# A nanobody against a BolA/IbaG family protein

The surface this nanobody covers on its target, a BolA/IbaG family iron-sulfur metabolism protein, consists of a helical face, a neighbouring beta strand and the loop joining them. All the structures and outcomes described here come from computational prediction of the interface, and none has been measured.

Target sequence: MNQEELQAFLSEKLPDCSIRVSSPDGYHFEAEVVGERFEGMNRVKRQQTVYAVVSHLLADNTVHALSLKVRTPGEL

Starting nanobody: QVQLVESGGGSVQAGGSLRLSCAASGRTVSDYLMAWFRQAPGKERENVAVIMWGGDETYYAESVKGRFTISRDNAKNTVYLQMNSLKPEDTAVYYCAAQEFGDTLSFEPSAMDYWGQGTQVTVSS

Residues are numbered sequentially along each chain, without an antibody numbering scheme. Each design is built on and compared with the template, the best design up to that point. Substitutions are always in the binder, and are carried forward only where a new template is named.

## CDR3 between helix and strand

Design 1 is Phe101Tyr, and what it produces is weaker predicted binding. In CDR3, Phe101 rests against the target's Arg43, Val44 and Gln47. Tyrosine keeps Val44 and hydrogen bonds to Gln47, but stops packing against Arg43 and Gln47, while the binder's Tyr59 loses touch with the target's His56. In this setting, the new bond seems not to repay the lost packing.

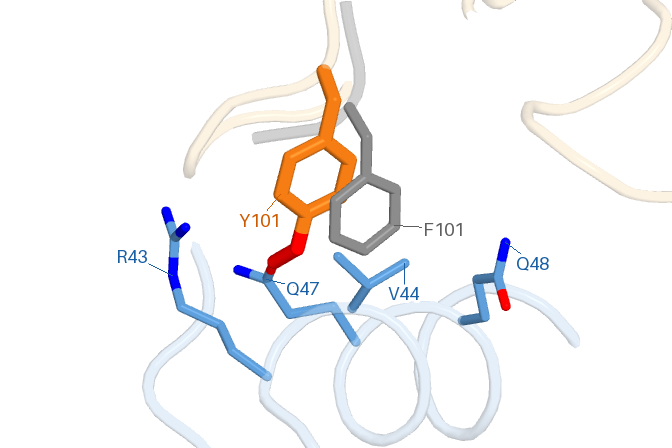
Phe101Tyr beside the target's Arg43, Val44, Gln47 and Gln48, with the old side chain gray, the new one orange and target residues blue. Here and below, any dashes link polar atoms that lie close in one sampled model; the text follows the consensus of the predictions, so the two can differ.

Design 2 places Thr104Asp in the binder, which is predicted to bind more poorly than the template. Either residue touches and hydrogen bonds to the target's Ser67, and the variant even gains interactions, including a salt bridge from the binder's Asp103 to the target's Lys69. The contacts do not explain the loss, though threonine generally suits a strand-like backbone better than aspartate.

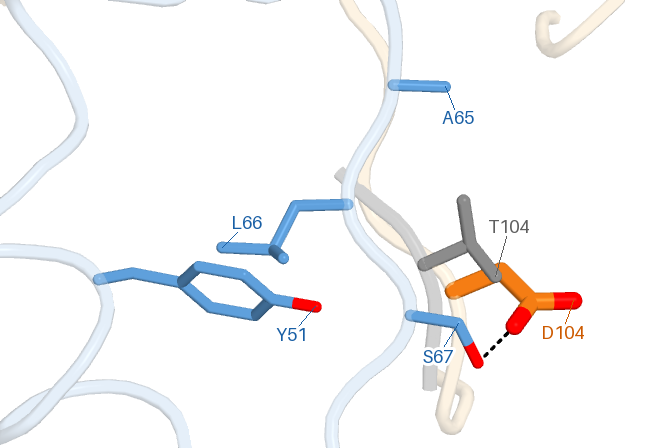
Thr104Asp with the target's Tyr51, Ala65, Leu66 and Ser67.

For design 3, Ser106Ile, predicted affinity falls sharply. Ser106 hydrogen bonds to the backbone of the target's His64 and sits against Ala65. Isoleucine is bulkier and lacks the hydroxyl, either of which could matter, but the variant cannot be placed reliably on the target.

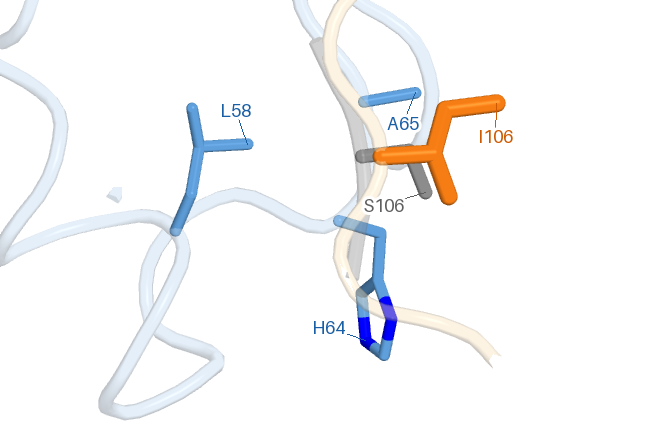
Ser106Ile near the target's Leu58, His64 and Ala65.

Design 4, Trp53Phe + Phe101Ser + Gly102Arg + Ser106Gly, is expected to leave the binder holding the target far less tightly, and yields no dependable complex. It shrinks the ring lying on the target's Tyr51, removes the ring over Val44 and drops the hydroxyl that reaches His64. It also puts arginine where a glycine backbone bonds to the target's Gln47. Any of these could contribute.

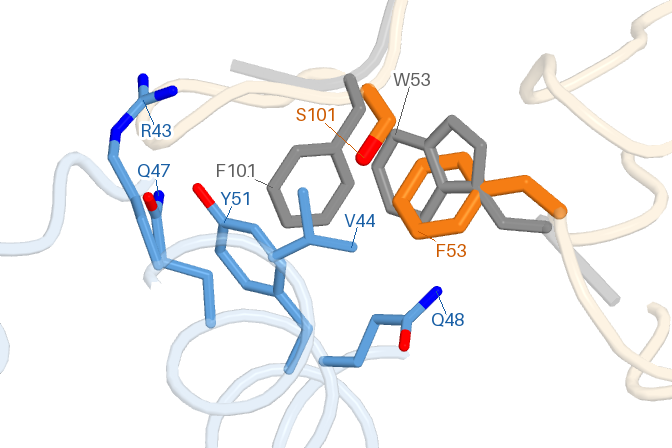
Trp53Phe and Phe101Ser, laid onto the earlier design's pose, with the target's Arg43, Val44, Gln47, Gln48 and Tyr51.

## CDR2 along the helical face

Design 5, Met52Leu, leaves the nanobody about as good a binder in the prediction. Met52 of CDR2 only grazes the target's Ser55, and leucine makes no consistent contact, so little appears to be at stake in this hydrophobic exchange.

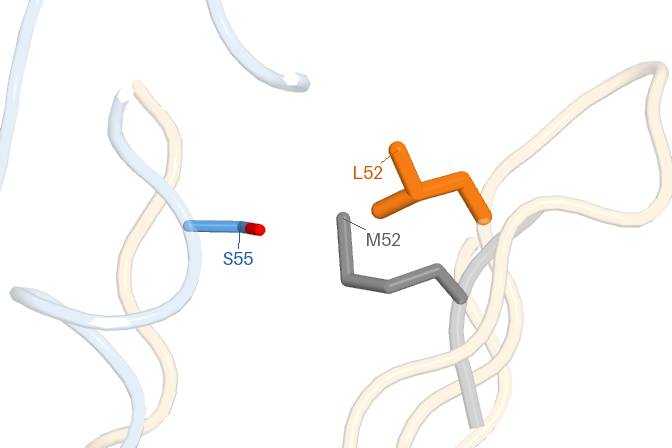
Met52Leu near the target's Ser55.

What Glu57Leu + Tyr59Val produces in design 6 is tighter predicted binding. Glu57 hardly reaches the target's Ala52, whereas leucine settles against it, a reasonable partner for a methyl group. Tyr59 spans the target's Ser55, His56 and Ala59, and valine keeps only Ser55. Compact nonpolar side chains may fit this stretch better, although this design cannot separate the two substitutions. It becomes the template.

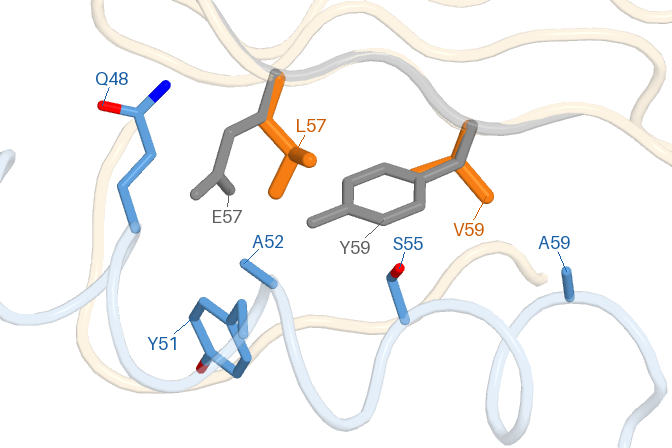
Tyr59Val and Glu57Leu, with the old binder laid onto the new pose, beside the target's Gln48, Tyr51, Ala52, Ser55 and Ala59.

Design 7 introduces Gly54Tyr + Gly55Pro + Phe101Tyr + Phe107Ser and is predicted to be a much poorer binder, with no trustworthy placement on the target. The two glycines only brush the target's Gln48, while Phe107 covers its Leu58 and Ala59. Losing that hydrophobic cover, or stiffening CDR2 with proline, could account for the result.

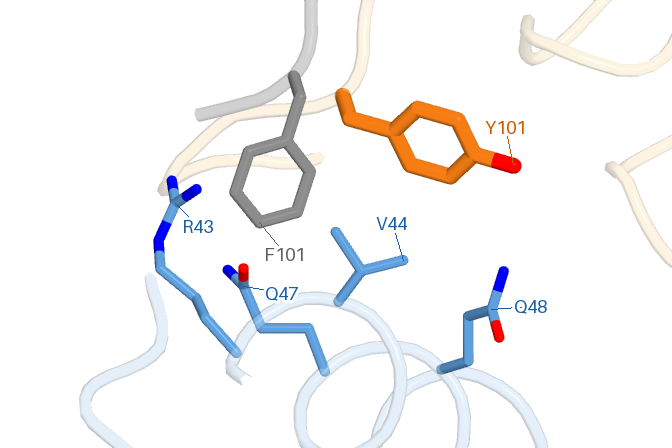
Phe101Tyr with the target's Arg43, Val44, Gln47 and Gln48.

## The His64 loop and the neighbouring contacts

For design 8, Glu108Gln, computed affinity rises relative to the template. Glu108 in CDR3 hydrogen bonds to the target's His64. Glutamine lies against that histidine and bonds to the target's Asn61 instead. A neutral amide can both donate and accept hydrogen bonds and is cheaper to bury than a carboxylate, which may suit this loop. This design becomes the template.

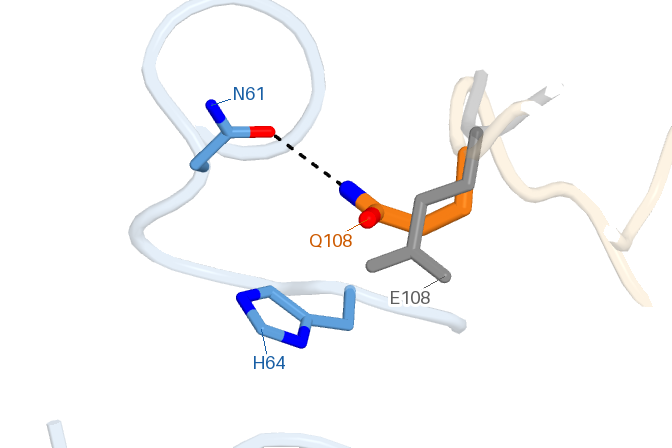
Glu108Gln with the target's Asn61 and His64.

Design 9, Tyr32Leu + Val59Tyr + Phe101Leu + Gln108Arg, probably leaves the binder attached less tightly, according to the prediction. Position 32 in CDR1 makes no lasting contact with either side chain, and Tyr59 adds a hydrogen bond to the target's Ser55. However, Leu101 retains only the target's Val44, and Arg108 stays against His64 without bonding to Asn61. These losses plausibly outweigh the gain, though none is isolated.

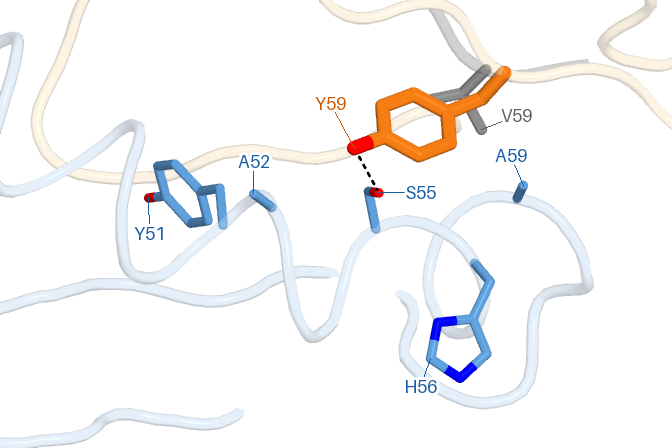
Val59Tyr with the target's Tyr51, Ala52, Ser55, His56 and Ala59.

Design 10, Ser106Gly, leaves the nanobody a far weaker predicted binder. Glycine loses the hydrogen bond to the target's His64 backbone and scarcely meets His64 or Ala65. Since both a larger and a smaller residue fare badly here, the serine hydroxyl is probably what matters. This substitution may also explain much of design 4.

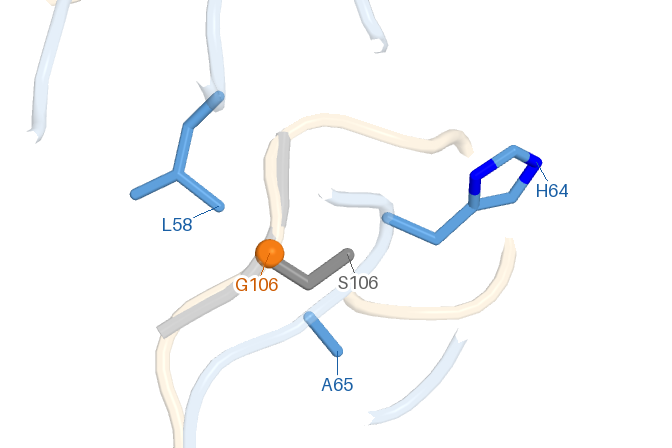
Ser106Gly near the target's Leu58, His64 and Ala65.

What Leu57Glu produces in design 11 is essentially unaltered predicted binding. The restored glutamate now lies against the target's Ala52, as leucine does, and adds a hydrogen bond to Ser55. Position 57 thus appears tolerant, which suggests that Tyr59Val supplies more of the gain in design 6. The template keeps leucine.

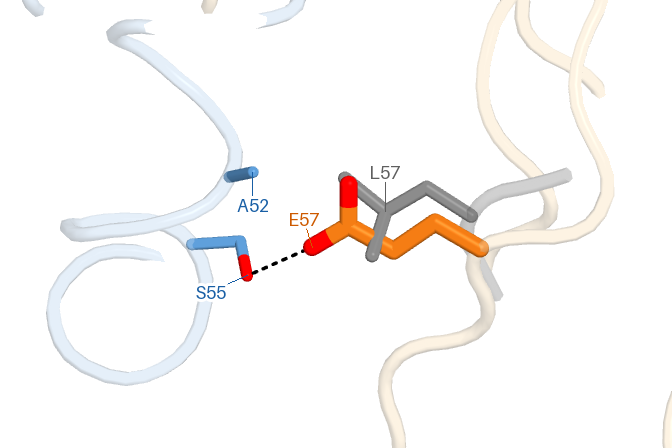
Leu57Glu with the target's Ala52 and Ser55.

Design 12, with Gln108His in the binder, is expected to bind more poorly than the template. Histidine still touches the target's His64 but makes no hydrogen bond to Asn61. Glutamate and arginine lack that bond too, supporting the idea that it underlies glutamine's advantage.

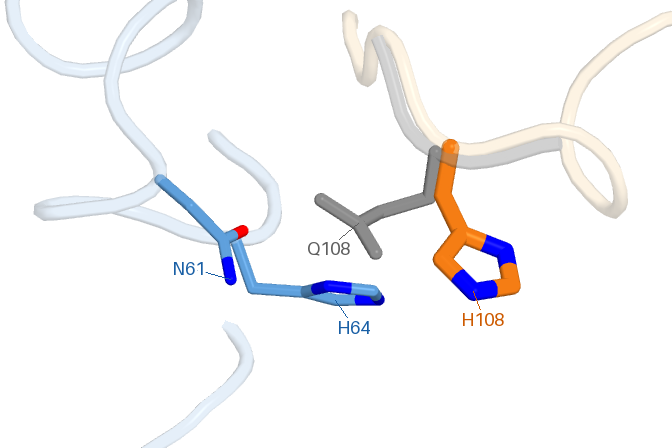
Gln108His with the target's Asn61 and His64.

For design 13, Asp103Phe, modelled affinity falls. The backbone at this CDR3 position keeps its hydrogen bonds to the target's Tyr51 and Leu68, but the salt bridge to Arg43 gives way to simple packing. A negative charge seems a better partner than a ring for that arginine.

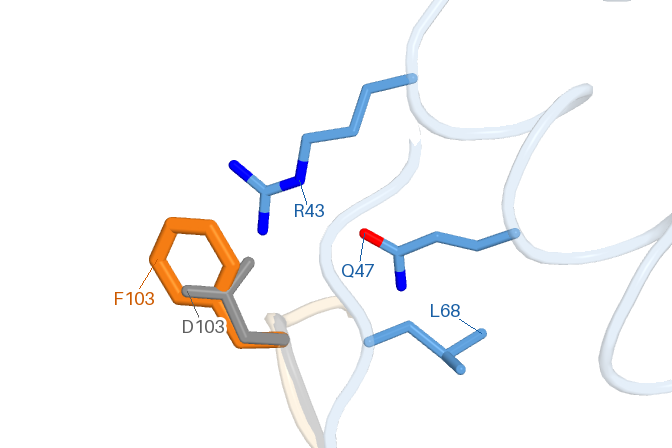
Asp103Phe with the target's Arg43, Gln47 and Leu68.

Design 14, Met52Glu + Leu57Tyr + Leu105Lys + Ser106Pro, is predicted to leave the binder gripping far less tightly, and its position on the target is uncertain. In this template, Met52 touches the target's Tyr51, and Leu105 nestles against Tyr51 and Leu58 while its backbone pairs with Leu66. Charges in these nonpolar contacts are probably costly, but losing the Ser106 hydroxyl could be enough alone.

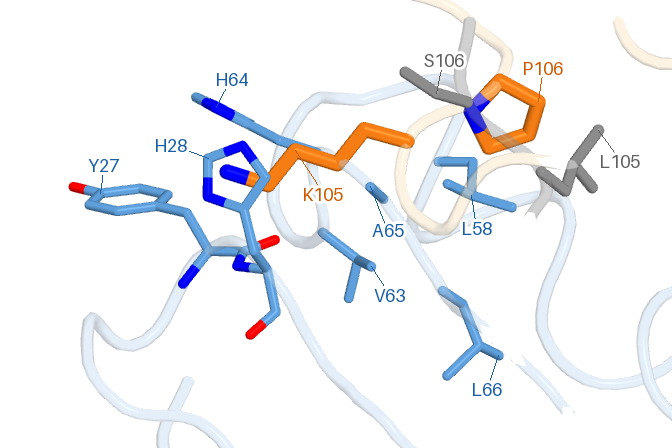
Leu105Lys and Ser106Pro, laid onto the earlier design's pose, with the target's Tyr27, His28, Leu58, Val63, His64, Ala65 and Leu66.

## The Val44 patch and the Tyr51 and Leu58 surface

Design 15, Tyr32Leu + Gly54Tyr + Gly55Tyr + Phe101Tyr, leaves the nanobody a stronger predicted binder. Where the CDR2 glycines offered almost nothing, Tyr54 meets the target's Val44, and Tyr55 covers Val44, Lys45 and Gln48. Such rings can bury both a valine and the aliphatic stems of polar side chains. The binder's Met52 also reaches Gln48, while Leu32 has no regular contact.

Tyr101 now keeps the packing against the target's Arg43, Val44 and Gln47 and hydrogen bonds to Arg43 and Gln47. The contrast with design 1 suggests that its value depends on its surroundings, although no single substitution can take the credit. All four pass into the new template.

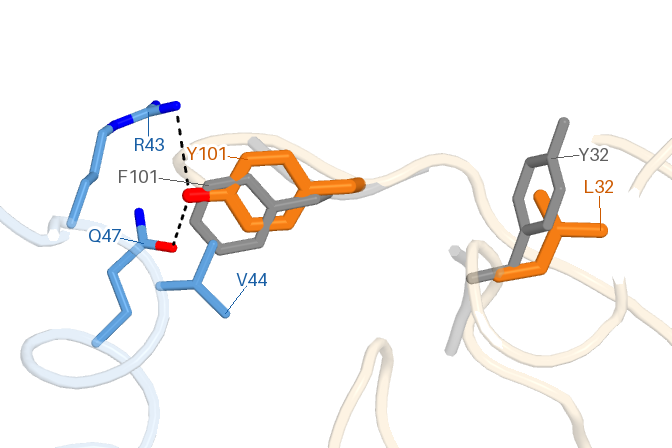
Phe101Tyr and Tyr32Leu, with the target's Arg43, Val44 and Gln47.

What Trp53Ser + Tyr54Phe + Tyr55Gly + Leu57Pro produces in design 16 is much weaker predicted binding. Ser53 gives up the target's Tyr51, and neither Gly55 nor Pro57 holds a contact. Phe54 shifts from the target's Val44 to Lys45 and Gln48, and the binder's Tyr101 loses Gln47. Stripping so much packing from CDR2 is the likely cause.

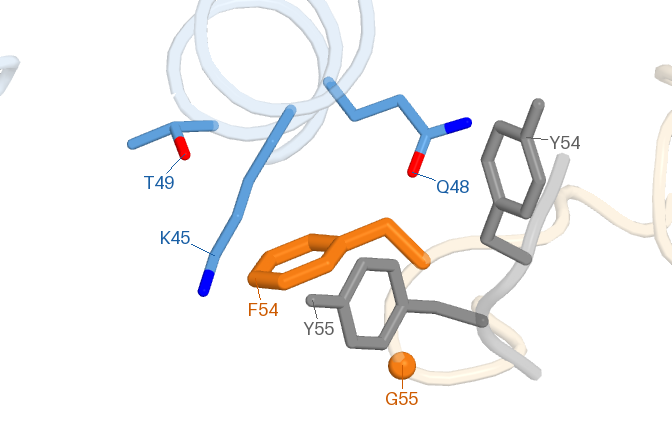
Tyr54Phe and Tyr55Gly, with the old binder laid onto the new pose, beside the target's Lys45, Gln48 and Thr49.

Design 17 puts Tyr54Ala + Leu105Met in the binder and is predicted to bind far more poorly than the template. Alanine loses the target's Val44, although the binder's Trp53 now reaches Val44 and Gln48. Met105 keeps the same partners and backbone bonds as leucine. The visible loss is therefore at position 54, but a poorer fit of the flexible methionine cannot be excluded.

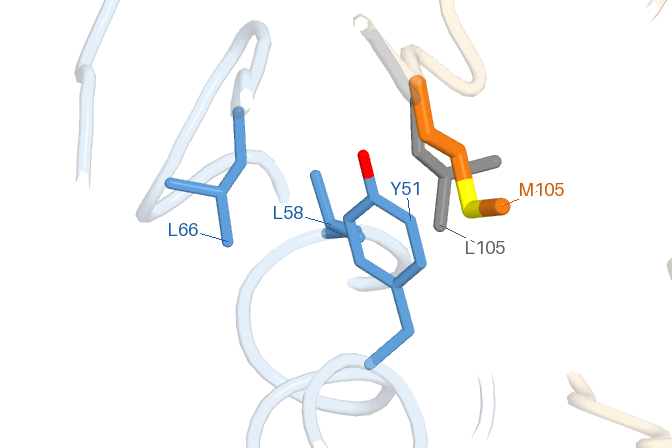
Leu105Met with the target's Tyr51, Leu58 and Leu66.

For design 18, Tyr54Leu + Tyr55Phe + Val59Ala + Leu105Phe, computed affinity drops steeply. Leu54 moves from the target's Val44 to Lys45 and Gln48, Phe55 disengages, and the binder's Ala59 only skims the target's Ser55. Phe105 preserves leucine's contacts. Hydrophobic character alone seems insufficient to hold CDR2 over Val44, though the four effects cannot be separated.

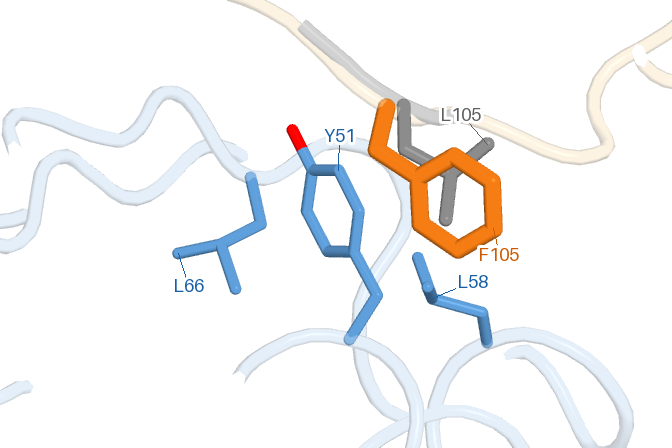
Leu105Phe with the target's Tyr51, Leu58 and Leu66.

## The whole interface

The best design overall is design 15, which carries Tyr32Leu + Gly54Tyr + Gly55Tyr + Glu57Leu + Tyr59Val + Phe101Tyr + Glu108Gln. It is predicted to bind far better than the starting nanobody, and its interface is modelled with confidence.

Final nanobody: QVQLVESGGGSVQAGGSLRLSCAASGRTVSDLLMAWFRQAPGKERENVAVIMWYYDLTVYAESVKGRFTISRDNAKNTVYLQMNSLKPEDTAVYYCAAQEYGDTLSFQPSAMDYWGQGTQVTVSS

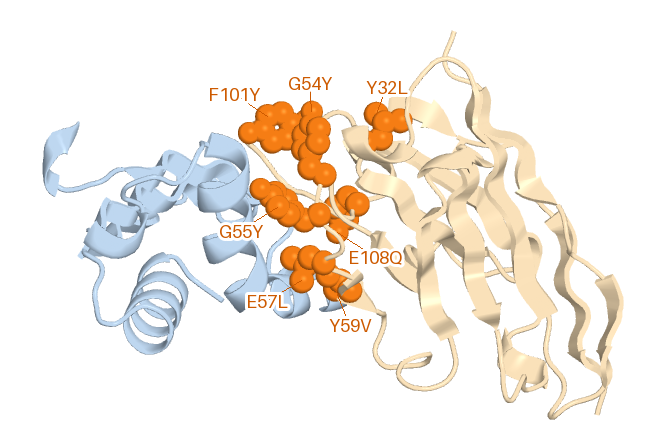
The final complex, with the target pale blue, the binder pale orange and side chains that differ from the start as orange spheres.

The predictions favor a CDR3 whose backbone at 103 and 105 pairs with the target's strand at Leu68 and Leu66. Around that pairing, they favor threonine at 104 against Ser67, serine at 106 for the His64 backbone and glutamine at 108 for Asn61. Aspartate is preferred to phenylalanine at 103, although its salt bridge to Arg43 is not seen in the final complex. The binder's Trp53, Leu105 and Phe107 cover the target's Tyr51, Leu58 and Ala59 and look worth keeping, though they are changed only in combinations.

On the helical face, the predictions favor tyrosines at 54, 55 and 101 together, enclosing the target's Val44, and valine at 59 against its Ser55. Positions 52 and 57 show some tolerance. They argue most clearly against replacing Ser106, and more tentatively against shrinking the aromatic cover, adding proline to the contact loops or placing a charge in the nonpolar contact at 105.